# Changing a nanobody against thioredoxin, one residue at a time

The target is thioredoxin from Halobacteria: MTVRLLDFHADWCGPCKTQDPILEELQEELGDAFELQKIDVDEQQDVANQYQVRSLPTLIVESDDGVVDRFVGVTQKEDLEDAISQAAAAA

The starting nanobody, numbered sequentially like the target: EVQLVESGGGLVQAGGSLRLFCAASGFTVSDYTMAWLRQAPGKRREWVALIDTDGNTDYADSVKDRFTISRDNAKNTVSLQMNSLKPEDTAIYFCAREDNGGAILWGQGTQVTVSS

A model of the two together, with the target as the first chain:
């Protein structure tokens, strides 16, 4: 079972820059528990449309069974850890 | 529901002018930093102009002195006056709202095409 964290971002998104160090810290602490996929909404517009992303940053935790959780705006490490753990347990 | 709807785009000759409008619903424009972004064909989106909650404005170097952002609090709108338009200004223009470090959202965009 693969848990994925999708990070929708763009170069013009100031809050995404605030989110980046939080994701780096999360990856350092839980790196093997999930796969981080960074998605630039200007380069991968079809993916952003598929997930109906209309604001940034948008963070989606998903498993092979689908989307587990969705966060809009700067999201703290603890909330992401909880969602990743939930996705792993549900699998 | 928070929505941003852009309008006023169209085809214009180089050297001409257009005024874009952004109608906001679900929030008060003066409570947020409001901005215009644009995306030229095959390019990434870029900042064009912003107006903060205090009314301070800032512009990309490429549009400085040609474009003016303003807001009308009575109509709950933001506008972009674009003068001395050039073919390189051709883009889809997006209105955006920036929360205080929390999130950025944008509308569907309006096309501006500047012919030589």
């Amino acid at each position: 079972m693969t848990v994925r964290l999708l990070d929708f971002h763009a170069d013009w998104c100031g809050p995404c820059k605030t989110q980046d160090p939080i994701l780096e810290e999360l990856q350092e602490e839980l790196g093997d528990a999930f796969e981080l996929q960074k998605i630039d909404v200007d380069e991968q517009q079809d993916v952003a449309n598929q997930y109906q992303v209309r604001s940034l940053p948008t963070l989606i935790v998903e498993s092979d069974d689908g989307v587990v959780d969705r966060f809009v705006g700067v999201t703290q490490k603890e909330d992401l850890e909880d969602a990743i753990s939930q996705a792993a347990a549900a699998a | 529901e928070v929505q941003l709807v852009e309008s006023g785009g169209g085809l214009v000759q180089a050297g001409g002018s257009l005024r874009l409008f952004c109608a906001a619903s679900g929030f008060t424009v003066s409570d947020y930093t409001m901005a215009w972004l644009r995306q030229a064909p095959g390019k990434r989106r870029e900042w064009v102009a912003l107006i903060d909650t205090d009314g301070n404005t800032d512009y990309a170097d490429s549009v400085k002195d040609r474009f003016t952002i303003s807001r009308d609090n009575a109509k709950n709108t933001v506008s972009l006056q674009m003068n001395s338009l050039k073919p390189e200004d051709t883009a889809i223009y997006f209105c955006a709202r920036e929360d205080n470090g929390g999130a950025i959202l944008w509308g569907q965009g309006t096309q501006v095409t500047v012919s030589s």

All structures and effects on binding here are a prediction model's presumably reasonable estimates, not measurements.

## Step 1: Asp31 to threonine

Threonine in place of the nanobody's Asp31 leaves predicted binding about the same. Neither residue makes lasting contact with the target from this spot in CDR1, the first binding loop, so the lost charge probably matters little. The starting sequence remains the working design.

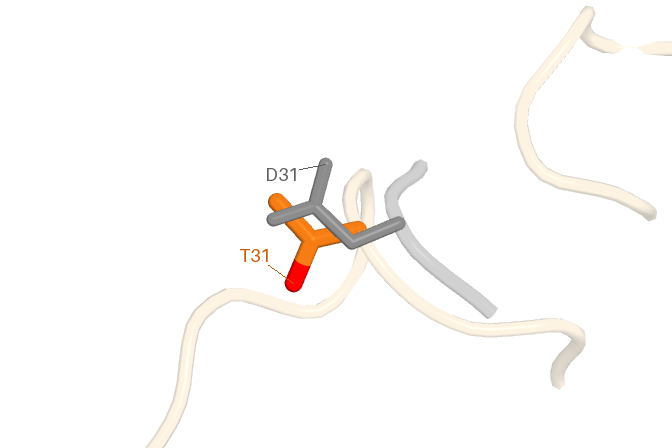
Threonine in place of Asp31, with the old side chain gray, the new one orange, and no target residue (blue in close-ups) near enough to draw. The close-ups each come from a single predicted structure, whose polar contacts are dashed; the text follows the consensus of the predictions, so the two can differ.

## Step 2: Ala103 to phenylalanine

Phenylalanine in place of Ala103, in CDR3, comes out level in the prediction. Alanine only grazes the target's Pro15, Leu56, Pro57, Val72 and Gly73, whereas the ring rests against Ser55, Val72 and Gly73. Fuller contact brings no evident gain, and alanine stays.

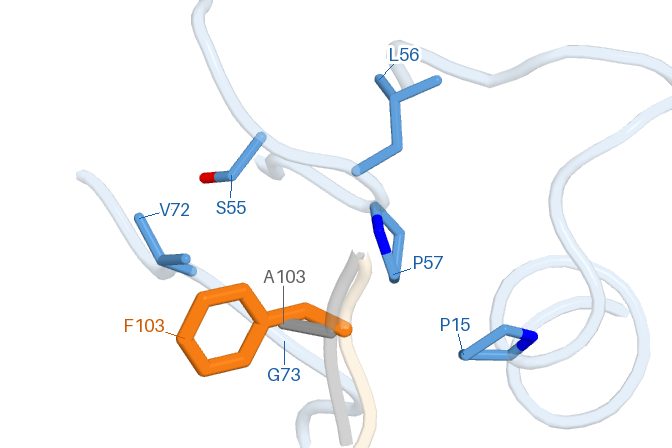
Phenylalanine in place of Ala103, with target Pro15, Ser55, Leu56, Pro57, Val72 and Gly73.

## Step 3: Ile104 to serine

Serine in place of Ile104, also in CDR3, is predicted to diminish binding. Isoleucine nestles against the target's Trp12, Cys13 and Pro15, while its backbone hydrogen-bonds to that of target Leu56. With serine, the model cannot place the nanobody reliably. A small polar side chain probably leaves this hydrophobic patch poorly covered, and the mutation is dropped.

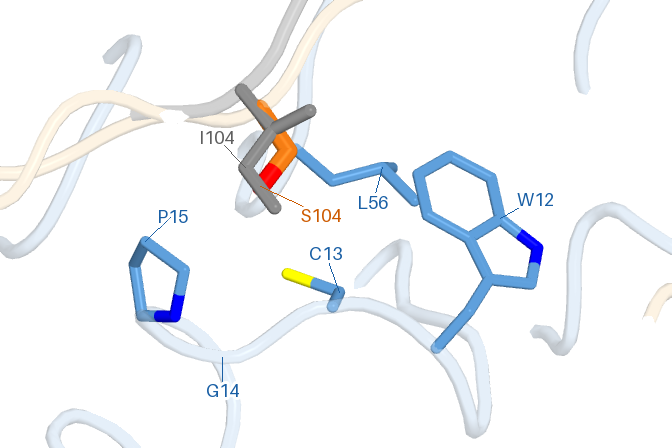
Serine in place of Ile104, with target Trp12, Cys13, Gly14, Pro15 and Leu56.

## Step 4: Leu105 to tryptophan

With tryptophan in place of Leu105, in CDR3, the nanobody is predicted to bind about as well as before. Leucine lies against the target's Ser55, and the larger side chain reaches Val72 too. There seems to be room for bulk, but without a clear benefit the working design keeps leucine.

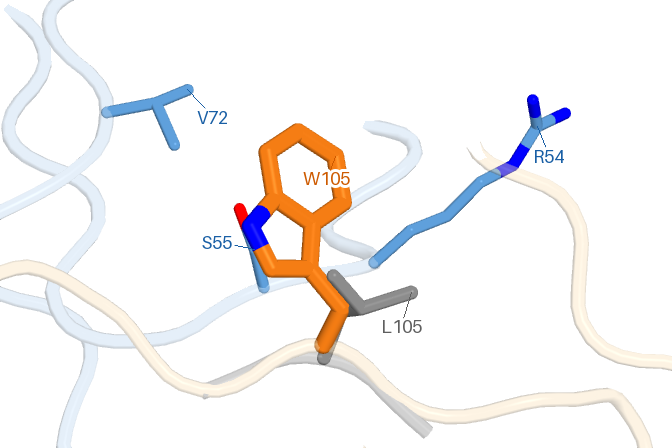
Tryptophan in place of Leu105, with target Arg54, Ser55 and Val72.

## Step 5: Gly102 to aspartate

Aspartate in place of Gly102, in CDR3, is predicted to boost binding greatly. Glycine forms a backbone-to-backbone hydrogen bond with the target's Val74. Aspartate preserves it and also bonds to Val74's backbone through its side chain. A carboxylate is a good acceptor for a backbone NH, and replacing flexible glycine may also steady the loop. Asp102 joins the working design.

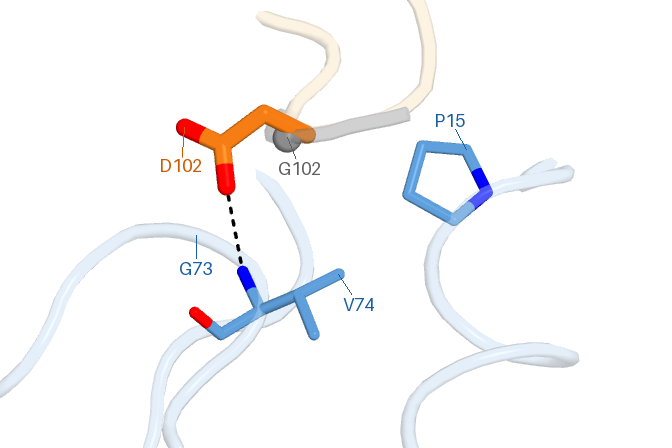
Aspartate in place of Gly102, with target Pro15, Gly73 and Val74.

## Step 6: Ile104 to tyrosine

Tyrosine in place of Ile104 comes out far behind in the prediction. It retains contact with the target's Trp12 and Pro15 and the backbone bond with Leu56. It loses Cys13, along with a hydrogen bond that Ile104's backbone makes to target Ser55 in the current working design. A flat ring apparently fits less closely than a compact, branched chain, so isoleucine stays.

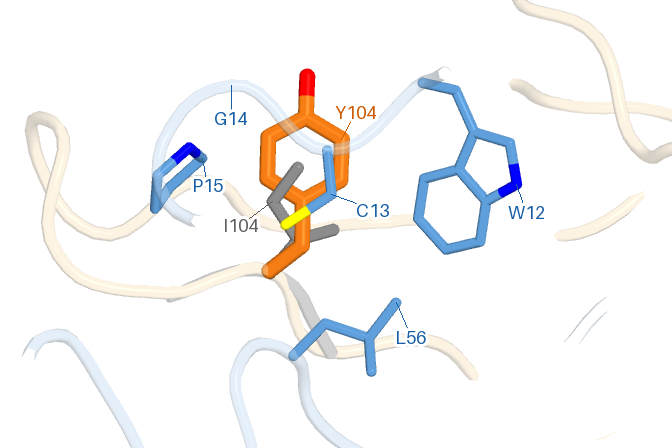
Tyrosine in place of Ile104, with target Trp12, Cys13, Gly14, Pro15 and Leu56.

## Step 7: Ala103 to phenylalanine

Phenylalanine in place of Ala103, now next to Asp102, is predicted to bind worse. Alanine brushes the target's Pro15, Ser55, Leu56, Pro57 and Gly73. The ring settles against Val72 and Gly73, and Ile104's backbone bond to target Ser55 disappears.

This mutation was neutral in step 2, so the loop may have less freedom to accommodate a ring once Asp102 holds it. The working design keeps alanine.

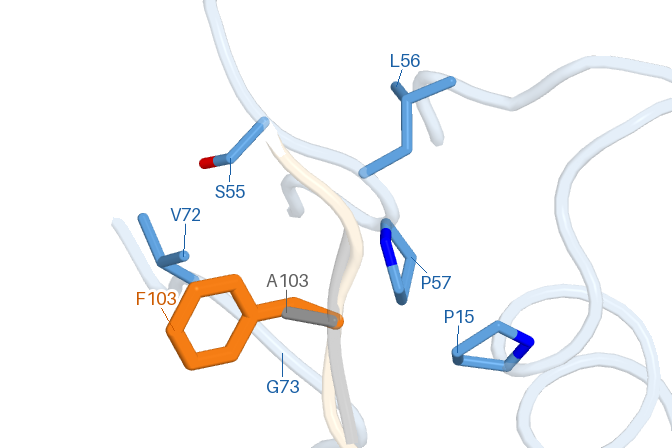
Phenylalanine in place of Ala103, with target Pro15, Ser55, Leu56, Pro57, Val72 and Gly73.

## Step 8: Ile104 to threonine

Threonine in place of Ile104 is predicted to diminish binding sharply. Contact with the target's Trp12 and the backbone bond with Leu56 survive, but Cys13, Pro15 and the bond to Ser55 are lost. Threonine branches like isoleucine, yet is shorter and more polar, which probably leaves the patch underfilled. The mutation is set aside.

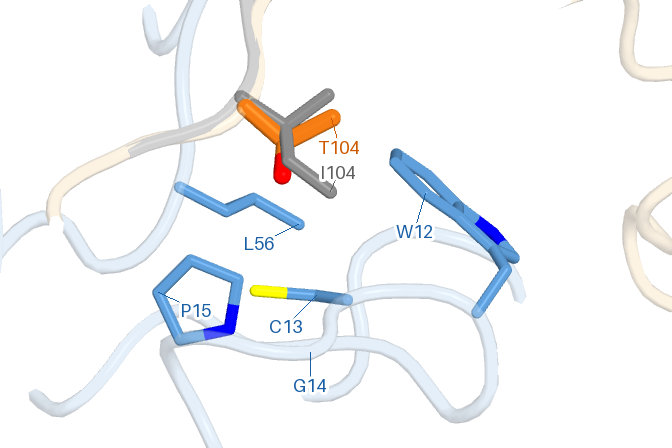
Threonine in place of Ile104, with target Trp12, Cys13, Gly14, Pro15 and Leu56.

## Step 9: Gly101 to arginine

Arginine in place of Gly101, in CDR3, comes out behind in the prediction. Glycine skims the target's Pro15 and Val74, and arginine adds only a glancing touch on Thr18, with no salt bridge. Meanwhile, the nanobody's Ile104 gains side-chain contact with target Leu56 but loses Pro15. The long side chain may nudge the loop out of position, and glycine is retained.

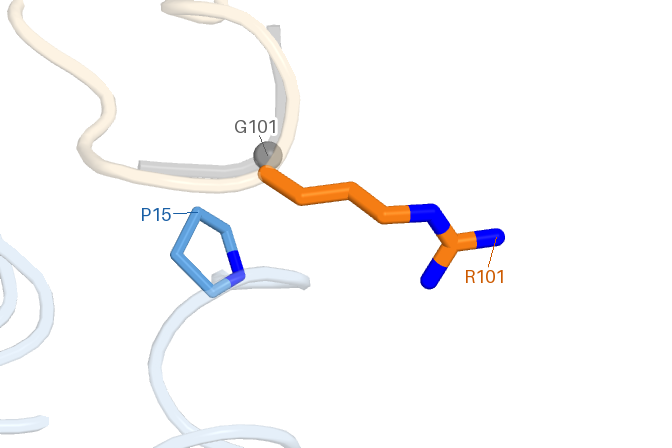
Arginine in place of Gly101, with target Pro15.

## Step 10: Leu105 to tyrosine

Tyrosine in place of Leu105 is predicted to boost binding. Where leucine meets only the target's Ser55, the ring covers Ser55 and Val72, although Ile104's backbone bond to Ser55 is lost. Tyr105 is carried forward alongside Asp102.

Covering the hydrophobic valine may help, but tryptophan reached the same residues without a gain in step 4, before Asp102 was present. The contacts cannot tell us whether ring shape or the changed loop makes the difference.

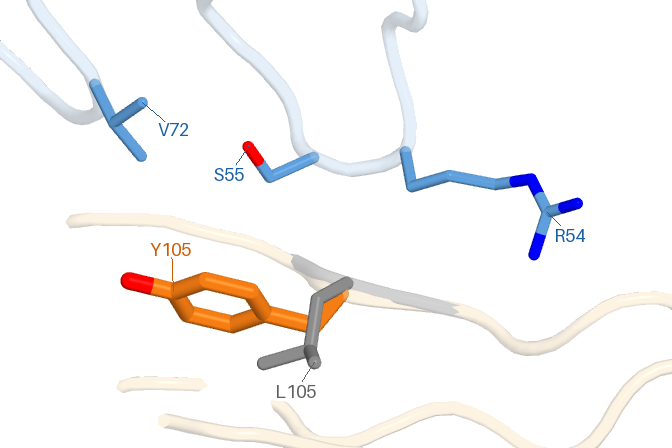
Tyrosine in place of Leu105, with target Arg54, Ser55 and Val72.

## Step 11: Thr53 to lysine

The prediction is essentially unchanged with lysine in place of the nanobody's Thr53. This CDR2 position has no persistent contact with the target before or after, so the new charge appears to find no partner there. The working design stays as it is.

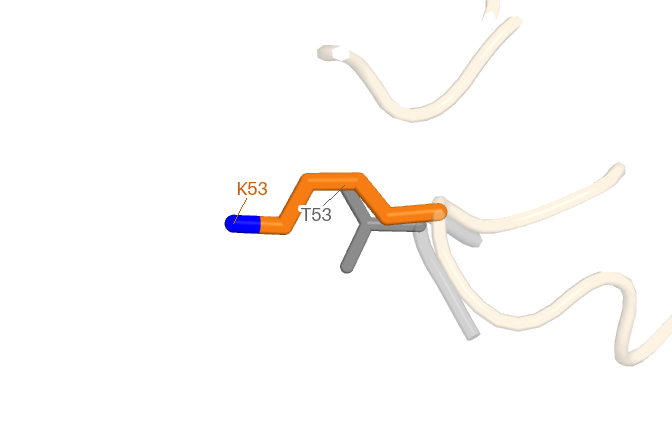
Lysine in place of Thr53, with no target residue close enough to draw.

## Step 12: Ile104 to threonine

Threonine in place of Ile104, this time beside Tyr105, is predicted to bind far worse. As in step 8, it holds on to the target's Trp12 and the Leu56 backbone but gives up Cys13 and Pro15. The working design already lacks the bond to target Ser55, which points to lost hydrophobic contact as the likelier cause. Isoleucine remains.

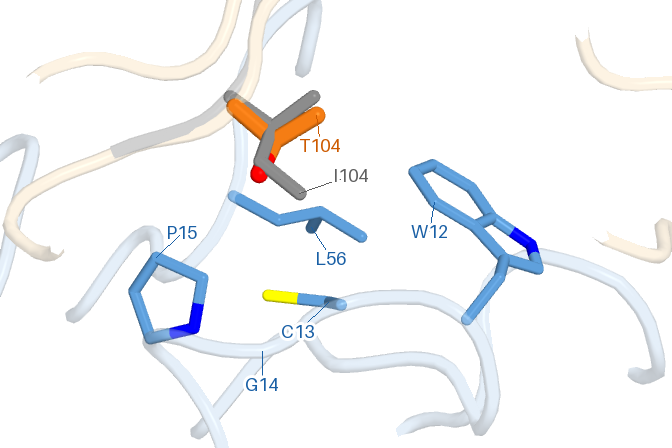
Threonine in place of Ile104, with target Trp12, Cys13, Gly14, Pro15 and Leu56.

## Step 13: Ser30 to glutamine

Glutamine in place of the nanobody's Ser30 makes no appreciable difference to predicted binding. Like its CDR1 neighbor at position 31, this residue does not engage the target, even with a longer polar side chain. The mutation is not adopted.

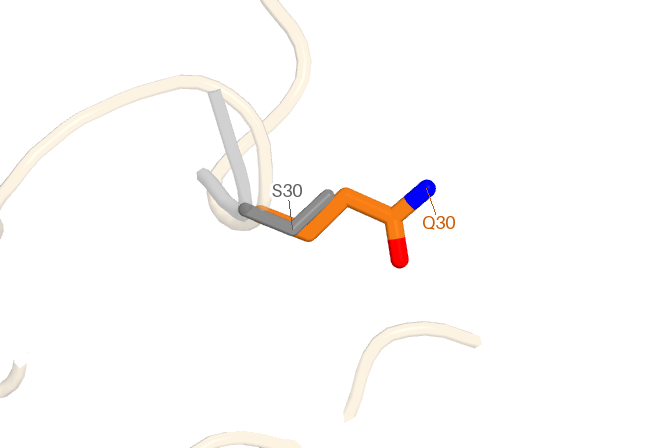
Glutamine in place of Ser30, with no target residue close enough to draw.

## Step 14: Ile104 to tryptophan

With tryptophan in place of Ile104, the design comes out far behind in the prediction. The pattern resembles tyrosine's: the target's Trp12 and Pro15 and the backbone bond with Leu56 are retained, while Cys13 is lost. The nanobody's Asp102 gains contact with target Gly73, which evidently does not compensate. This site seems to need a particular shape as well as hydrophobic surface, and isoleucine is kept.

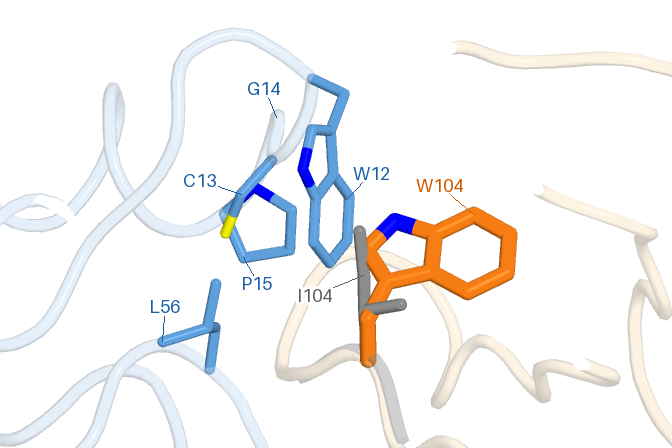
Tryptophan in place of Ile104, with target Trp12, Cys13, Gly14, Pro15 and Leu56.

## Step 15: Ile104 to leucine

Leucine in place of Ile104 is predicted to diminish binding, though less than the aromatic residues or threonine. It still meets the target's Trp12 and Cys13 and bonds to Leu56's backbone, but misses Pro15. Leucine has the same atoms as isoleucine, with the branch one carbon farther out, so the cost probably comes from shape. The working design is unchanged.

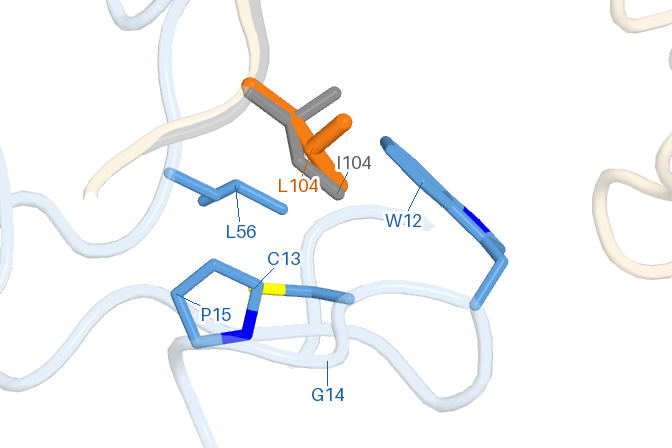
Leucine in place of Ile104, with target Trp12, Cys13, Gly14, Pro15 and Leu56.

## Step 16: Ile104 to serine

Serine in place of Ile104, now with Asp102 and Tyr105 present, is predicted to bind much worse. Isoleucine's seat against the target's Trp12, Cys13 and Pro15 again gives way to an uncertain binding arrangement. The mutations on either side apparently cannot stand in for this hydrophobic anchor, so serine is discarded.

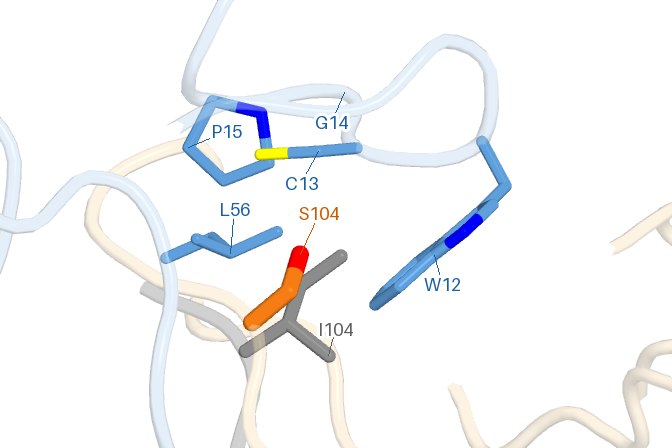
Serine in place of Ile104, with target Trp12, Cys13, Gly14, Pro15 and Leu56.

## Step 17: Glu98 to leucine

Leucine in place of Glu98, near the start of CDR3, comes out ahead in the prediction. Neither residue touches the target consistently, so the contacts do not explain the gain. Leucine might support the loop's shape, or removing a negative charge might suit this acidic target, but both ideas are speculative. Leu98 enters the working design.

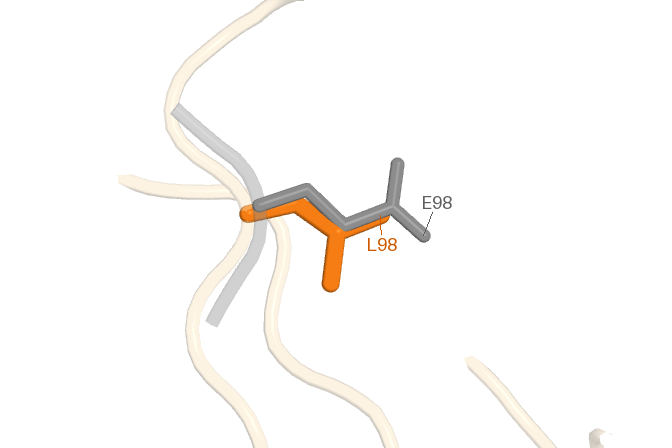
Leucine in place of Glu98, with no target residue close enough to draw.

## Step 18: Ile104 to lysine

Lysine in place of Ile104 is predicted to diminish binding severely. Whereas isoleucine sits against the target's Trp12, Cys13 and Pro15 and bonds to Leu56's backbone, the lysine variant has no dependable modelled position. Burying a charge against a nonpolar patch is costly, which may explain the result. Isoleucine stays.

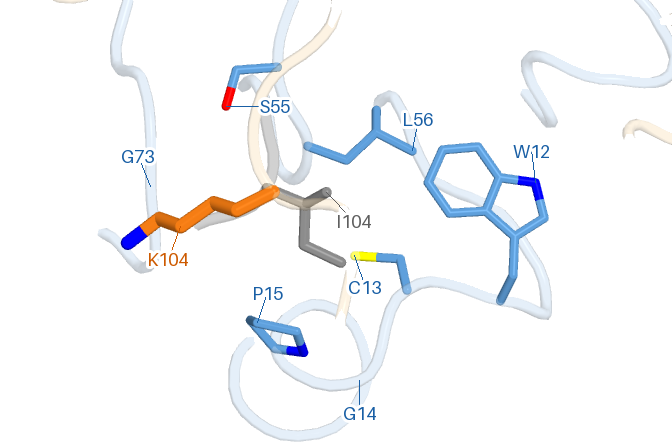
Lysine in place of Ile104, with target Trp12, Cys13, Gly14, Pro15, Ser55, Leu56 and Gly73.

## The resulting design

The best design carries leucine in place of Glu98, aspartate in place of Gly102 and tyrosine in place of Leu105. It is predicted to bind far better than the starting nanobody, with a confidently modelled interface.

Its sequence is: EVQLVESGGGLVQAGGSLRLFCAASGFTVSDYTMAWLRQAPGKRREWVALIDTDGNTDYADSVKDRFTISRDNAKNTVSLQMNSLKPEDTAIYFCARLDNGDAIYWGQGTQVTVSS

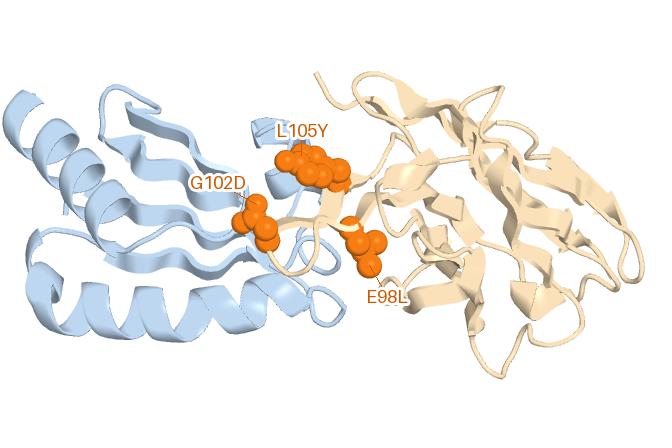
The whole final complex, with the target pale blue, the nanobody pale orange and the side chains that differ from the start as orange spheres.

## What this target wants from a binder

The predictions favor a hydrophobic grip around the target's Trp12, bordered by polar bonds. The nanobody's framework supplies much of it: Leu37, Arg45, Trp47 and Trp106 surround Trp12, and Trp106 also lies along target residues Val53 to Leu56. Nanobody Arg44 forms salt bridges with target Asp11, Asp40 and Glu43, Arg45 pairs with target Asp42, and Gln39 hydrogen-bonds to target Gln45. These framework positions were never mutated, so their importance is inferred from contacts alone.

In CDR3, the predictions favor isoleucine at 104, the only residue tried that meets target Trp12, Cys13 and Pro15 together. They also favor aspartate at 102 to bond with the backbone of target Val74, tyrosine at 105 to cover target Ser55 and Val72, and, for unclear reasons, leucine at 98.

They argue against polar, charged or aromatic residues at 104, where even leucine falls short. Small residues look safest at 101 and 103, since arginine at the former and, with Asp102 present, phenylalanine at the latter diminish predicted binding. The mutations tried at 30, 31 and 53 offer no predicted gain, so the model's preference centers on a closely fitted CDR3.